Client: Which surface of my target, a 2'-5' RNA ligase family protein from Pelagibius litoralis, does this 83-residue minibinder cover?

Target: MIYVLTYPKFEIHTTQVLDQFRAQNEPERAKLVAPHLTLMFGVKGVEPQEIVTLCRDVVEAMPQFQVTLDRFEMDYDSIEKTHKIYLLCGKGREQVIALHEALYQAKYRSQLRLGIPYQPHMTVATNKDQSALKATKLSSLGELPIAGTIEKIDVVAVRSGKLRSLETVTLDG

Starting binder: MSEDEIIDELDELLDALKKNGTEENFEALRSFMRKYGIDDEELFETIKSEILEAHEKGENKEKLMMEIKFDIADKLGIFIILL

Computed backbone of the complex, before any changes:
Amino acid sequence: MIYVLTYPKFEIHTTQVLDQFRAQNEPERAKLVAPHLTLMFGVKGVEPQEIVTLCRDVVEAMPQFQVTLDRFEMDYDSIEKTHKIYLLCGKGREQVIALHEALYQAKYRSQLRLGIPYQPHMTVATNKDQSALKATKLSSLGELPIAGTIEKIDVVAVRSGKLRSLETVTLDG
Amino acid sequence: MSEDEIIDELDELLDALKKNGTEENFEALRSFMRKYGIDDEELFETIKSEILEAHEKGENKEKLMMEIKFDIADKLGIFIILL
């Protein structure tokens, strides 16, 4: 399956705090993938180069933009059967939605999980036990909002819990 | 067979069931589950009922098919992740 992710660029201190929080509260995810927003959710039956070309076309005229992560939300992921804590995108949310929608134009739209509105977010904690997640010390992330810059998107192949970056595409519009 | 090949086979079976809820496609899934040591008829019948209901309602099945994939992968002891 092919995913498209973006890794917001944060200040070094923010990155260190976020990495430490994720290592404590979702160690298995933290070992596999950096902090990210998901733009395209695992498409199948596609040549990876087609997704790379699509990404280049989508970002061709798009400048880099700022995002903020403004608030926490706890949610249950019925697919993984895990409880999660999200940081929800505030500033830059519309641009992230525009990237998501542009990637899912016509050809890949049939693979969308319809009936679930796309909400730009970053997962920072994951646990099968809701009580363990509720005991999480959210203040250890510091003050919100967390500010970052969307500079690039990454085309990632995912198989059996292994990730491989195929191509990184820079926003330089 | 590698874990990647097993998950690829599962993906093909689930893609077929997403398209058509035929007895042939369900028997292929049952045979897959037995081939890899999942002797759980109750789980299979639950999966079959859910897929048939989703076909009858004409609903988008992407979420359901992913839930089924994760349930079967868990029974196989194969780690997969949702990003």

Consultant: Binder helix 1 meets target K44, R159 and S160, while helix 4 lies along target residues 78 to 81 and reaches R113. The binder's tail ends against target Y3, L5 and V33. All structures and binding outcomes here are computed, not measured.

Client: As a first step, do E62Q and K63V in helix 4 make a better or a worse binder?

Consultant: Neither; predicted binding stays comparable. Q62 loses most of the glutamate's packing on target Q111 and R113, while V63 trades a hydrogen bond to target S78 for contact with R113. The starting design remains the parent sequence, on which the next step builds.

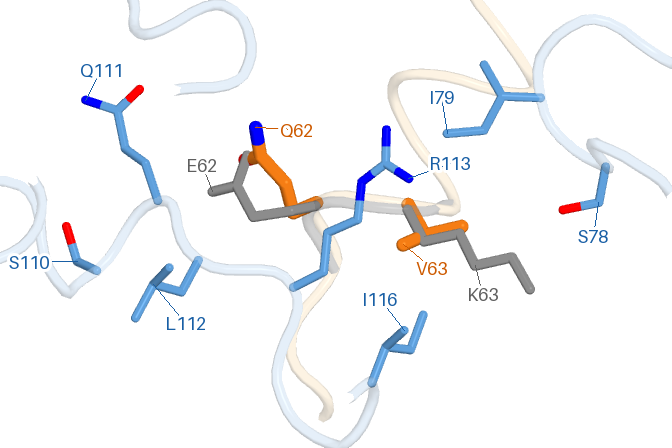
E62Q and K63V near target S78, I79, Q111 and R113, with old side chains gray, new ones orange and target residues blue. Each close-up shows one of several predicted models, with close polar atoms joined by dashes; the text follows the consensus of the predictions, so the two can differ.

Client: Does D4W in helix 1 weaken binding?

Consultant: Yes, it is predicted to. D4 touches target R159 and hydrogen-bonds to S160. The variant has no reliable pose, so I can only infer that a bulky ring suits this polar spot poorly.

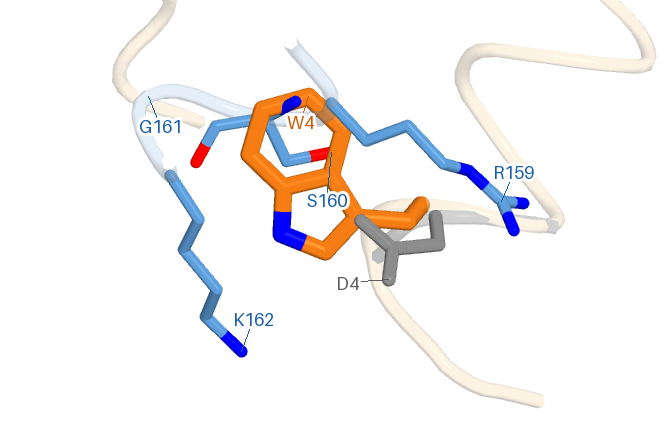
D4W overlaid on the earlier pose, beside target R159 and S160.

Client: E3M in helix 1 with E67P in helix 4 would impair recognition. True?

Consultant: True, as modelled. E3 only grazes target S160, whereas E67 hydrogen-bonds to target S78 and touches I79. Proline may disrupt the helix, but the variant's placement is uncertain and neither mutation is isolated.

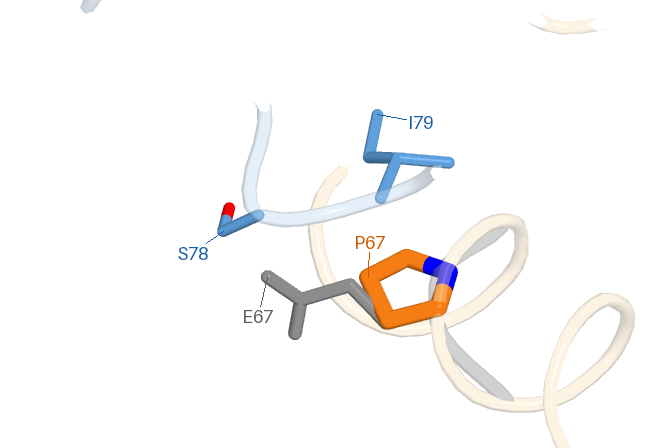
E67P overlaid on the earlier pose, beside target S78 and I79.

Client: I only have budget for improvements. Does E45M in helix 3 qualify?

Consultant: It doesn't; predicted binding is flat. Neither side chain keeps in contact with the target.

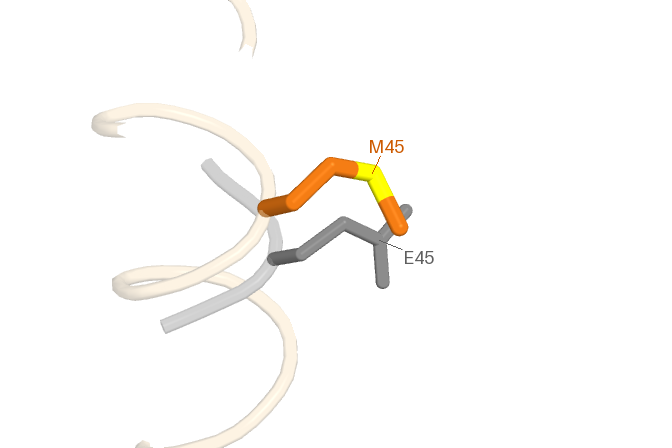
E45M, with no target residue near enough to draw.

Client: Classify D8E in helix 1 as affinity-enhancing, affinity-reducing or neutral.

Consultant: Affinity-reducing, by prediction. D8 forms a salt bridge with target R159. Glutamate keeps the charge, so its extra length may be the problem, though there is no dependable pose to check.

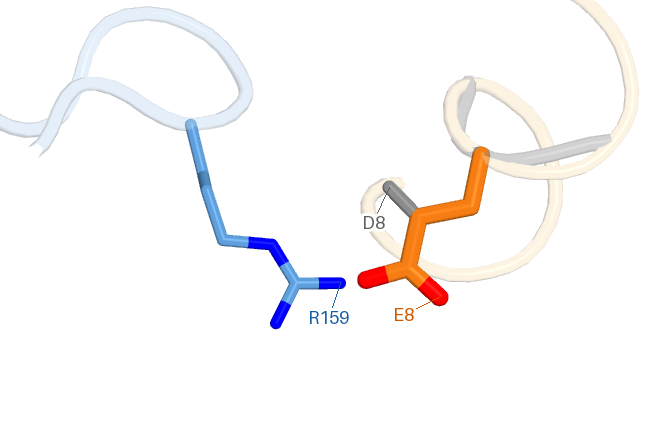
D8E overlaid on the earlier pose, beside target R159.

Client: Is the binder better or worse with K63E plus L82M in the tail?

Consultant: Neither; computed binding is comparable. E63 gains a salt bridge with target R113, but hydrogen bonds to target S78 and G161 disappear, perhaps offsetting it. M82 keeps leucine's packing on target I79 and E80 and its backbone hydrogen bonds to R29 and E80.

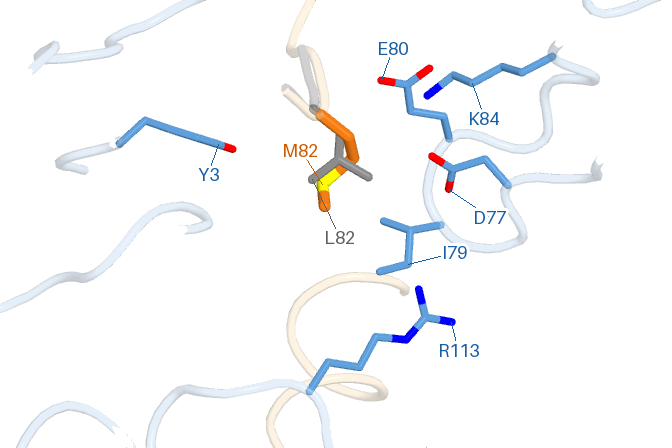
L82M among target D77, I79 and E80.

Client: Does L82N make it a weaker binder?

Consultant: No, predicted binding is about unchanged. N82 adds a hydrogen bond to target D77, and the pose shifts: binder D4 and D8 leave target R159, while D8 and D11 pair with target K81.

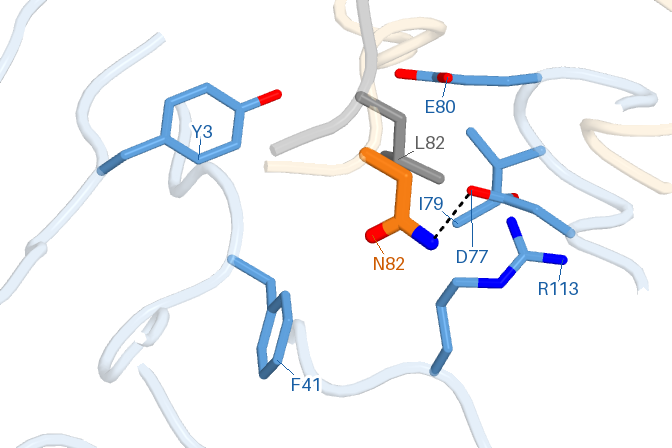
L82N among target D77, I79 and E80.

Client: F70L in helix 4 would impair recognition. True?

Consultant: True, according to the prediction. F70 rests against target I79 and E80. Leucine may not replace the ring's broad surface, but the variant cannot be placed with confidence.

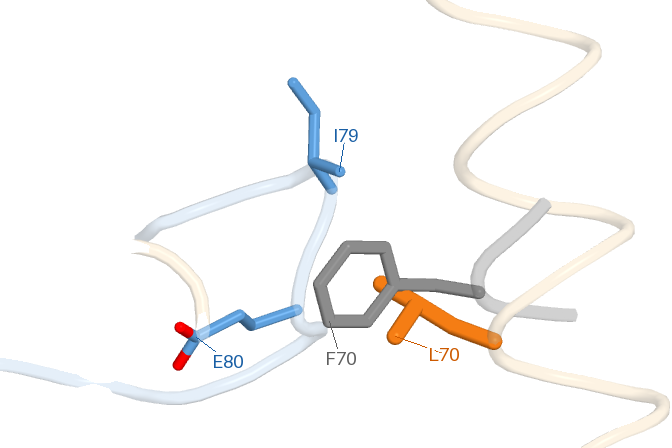
F70L beside target I79 and E80.

Client: Does E5D in helix 1 qualify for my budget?

Consultant: It doesn't; modelled binding is flat. E5 has no lasting contact and D5 forms a salt bridge with target R159, but binder F79 loses its backbone hydrogen bond to target G161. The parent sequence is still the original.

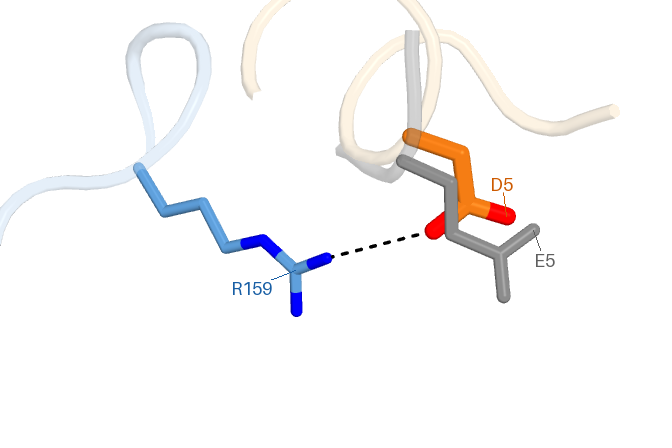
E5D beside target R159.

Client: How would you classify F79K in the tail?

Consultant: Affinity-enhancing, by prediction. Phenylalanine lies against target L32 and G161; lysine instead forms a salt bridge with target E28, and binder I81 takes over the contact with L32. Gaining a charge pair while keeping that leucine covered plausibly explains it. F79K enters the parent sequence.

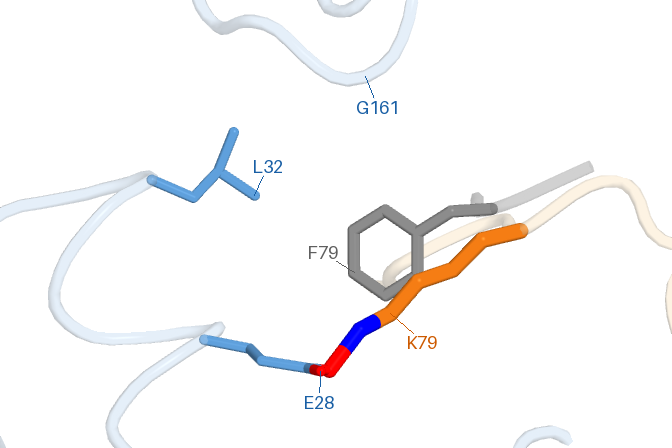
F79K with target E28, L32 and G161.

Client: Could you assess D15M in helix 1 together with K63V?

Consultant: A better binder, as modelled. M15 replaces a salt bridge to target K44 with packing, and V63 touches target I116 as the lysine does. The tail also gains contact with target E28, R29 and L32. Both mutations carry forward, though neither can be credited alone.

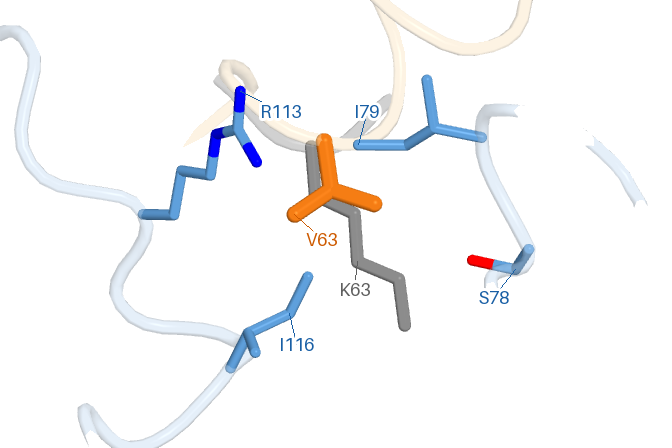
K63V near target I79, R113 and I116.

Client: Do K69L in helix 4 and L83A at the tail's tip weaken binding?

Consultant: Yes, weaker binding is expected. Position 69 only brushes the target either way. A83 still reaches target Y3 and L5 but loses L32, V33 and V158, and binder K79 loses its salt bridge. An underfilled hydrophobic pocket is the likely cause, although this step doesn't separate the mutations.

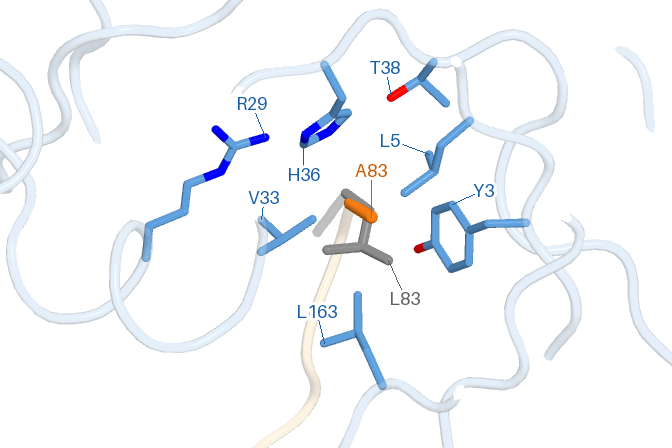
L83A among target Y3, L5, V33 and T38.

Client: M66E in helix 4 would impair recognition. True?

Consultant: Not true; predicted recognition improves. E66 keeps methionine's contact with target I79 and adds a salt bridge to target K44, as does binder E62. An acid seems to suit this basic neighbourhood, and M66E joins the parent sequence.

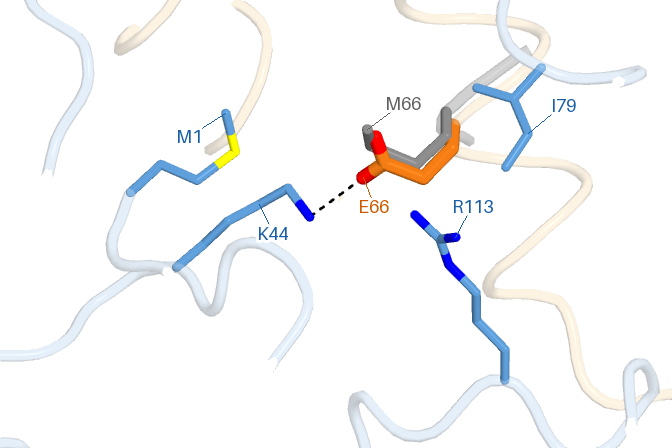
M66E with target K44, I79 and R113.

Client: Does L82I earn a place in my budget?

Consultant: It doesn't; computed binding goes down. Isoleucine retains leucine's contacts, and although binder I81 loses target E28, other contacts appear. The contacts don't clearly explain this result.

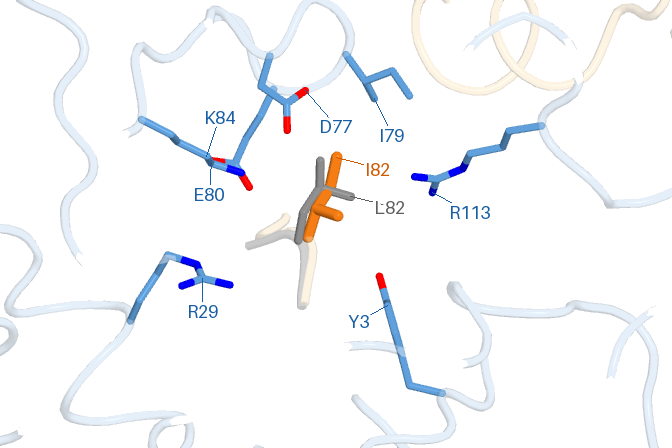
L82I among target R29, I79 and E80.

Client: Which class does D4N fall into?

Consultant: Affinity-reducing, and the predicted loss is large. Asparagine preserves the packing on target R159 and the hydrogen bonds to S160, but not the salt bridge that D4 now makes with R159. Since the side chains are nearly the same size, this points to charge.

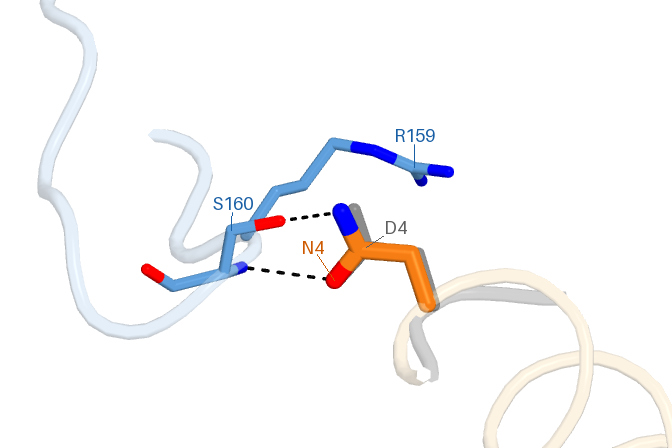
D4N beside target R159 and S160.

Client: Does E62Q alone make a better or a worse binder?

Consultant: A better one, by prediction. Q62 still lies against target Q111, L112 and R113 but gives up the salt bridge to K44. Binder E66 switches from target K44 to R113, possibly a more favorable pairing. E62Q is kept. It brings no gain alongside K63V in the first step, so context appears to matter.

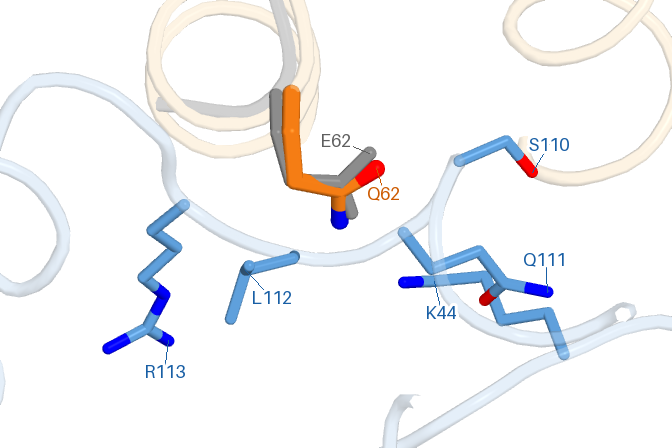
E62Q with target K44, Q111, L112 and R113.

Client: Does L82N weaken this parent sequence?

Consultant: Yes, modelled binding is weaker. N82 adds hydrogen bonds to target D77 and R113, but binder D71 loses its salt bridge to target K81, and binder V63 and I81 lose some packing. The mutation is neutral in the original, so it may disturb this particular arrangement.

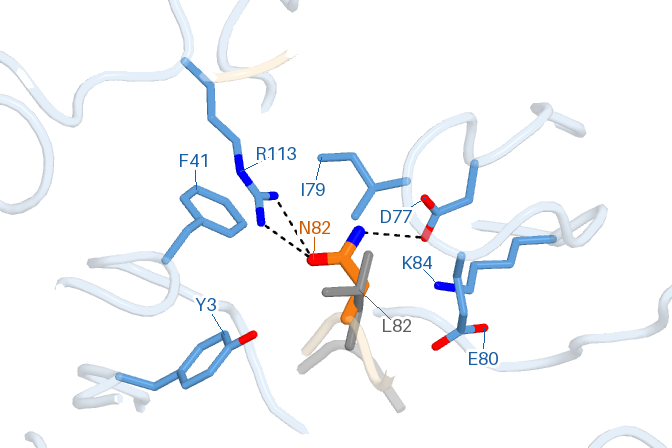
L82N among target D77, E80 and R113.

Client: L52E in helix 3 combined with L82N would impair recognition. True?

Consultant: True, as predicted. Position 52 has no stable target contact before or after. N82 again bonds to target D77 and R113, while binder L83 loses target L32 and V158 and gains L163. L82N could suffice to explain the drop, leaving the role of L52E unclear.

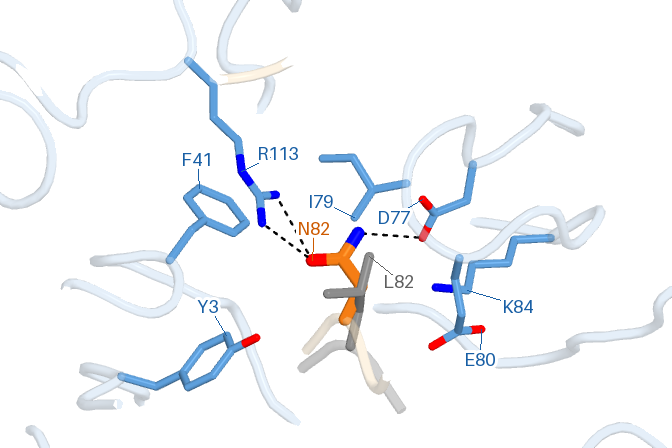
L82N near target D77, K84 and R113.

Client: Which design comes out best overall?

Consultant: The one carrying D15M, E62Q, K63V, M66E and F79K. It is predicted to bind far better than the start, with a confidently modelled interface.

Final binder: MSEDEIIDELDELLMALKKNGTEENFEALRSFMRKYGIDDEELFETIKSEILEAHEKGENKQVLMEEIKFDIADKLGIKIILL

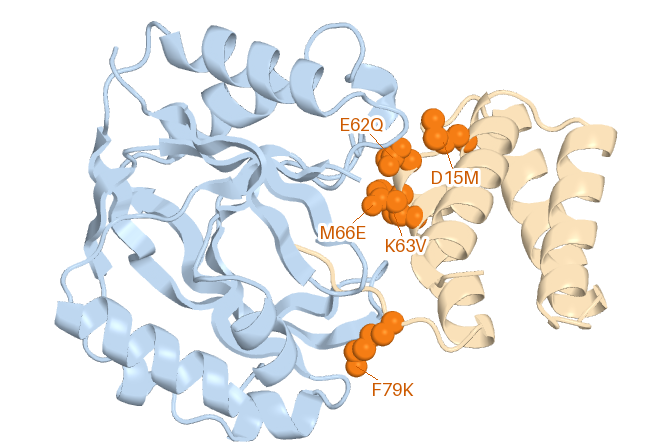
The final complex, with the target pale blue, the binder pale orange and the mutated side chains as orange spheres.

Client: What does this target want from a binder?

Consultant: The predictions favor charge pairs around hydrophobic anchors. For the pairs, that means aspartates at binder positions 4 and 8 facing target R159, glutamate at 66 near target K44 and R113, and lysine at 79 facing target E28. For the anchors, it means binder F70 and L82 against target I79 and E80, and probably a leucine at 83 to fill the pocket around target Y3, L5 and V33. With these in place, neutral glutamine is preferred at binder position 62, while M15 and V63 are supported only as a pair.

They argue against removing the charge at binder position 4, lengthening 8, shrinking 70 to leucine, or putting isoleucine or asparagine at 82 in the improved designs. Proline at 67 and alanine at 83 are also suspect, though each appears only alongside another mutation.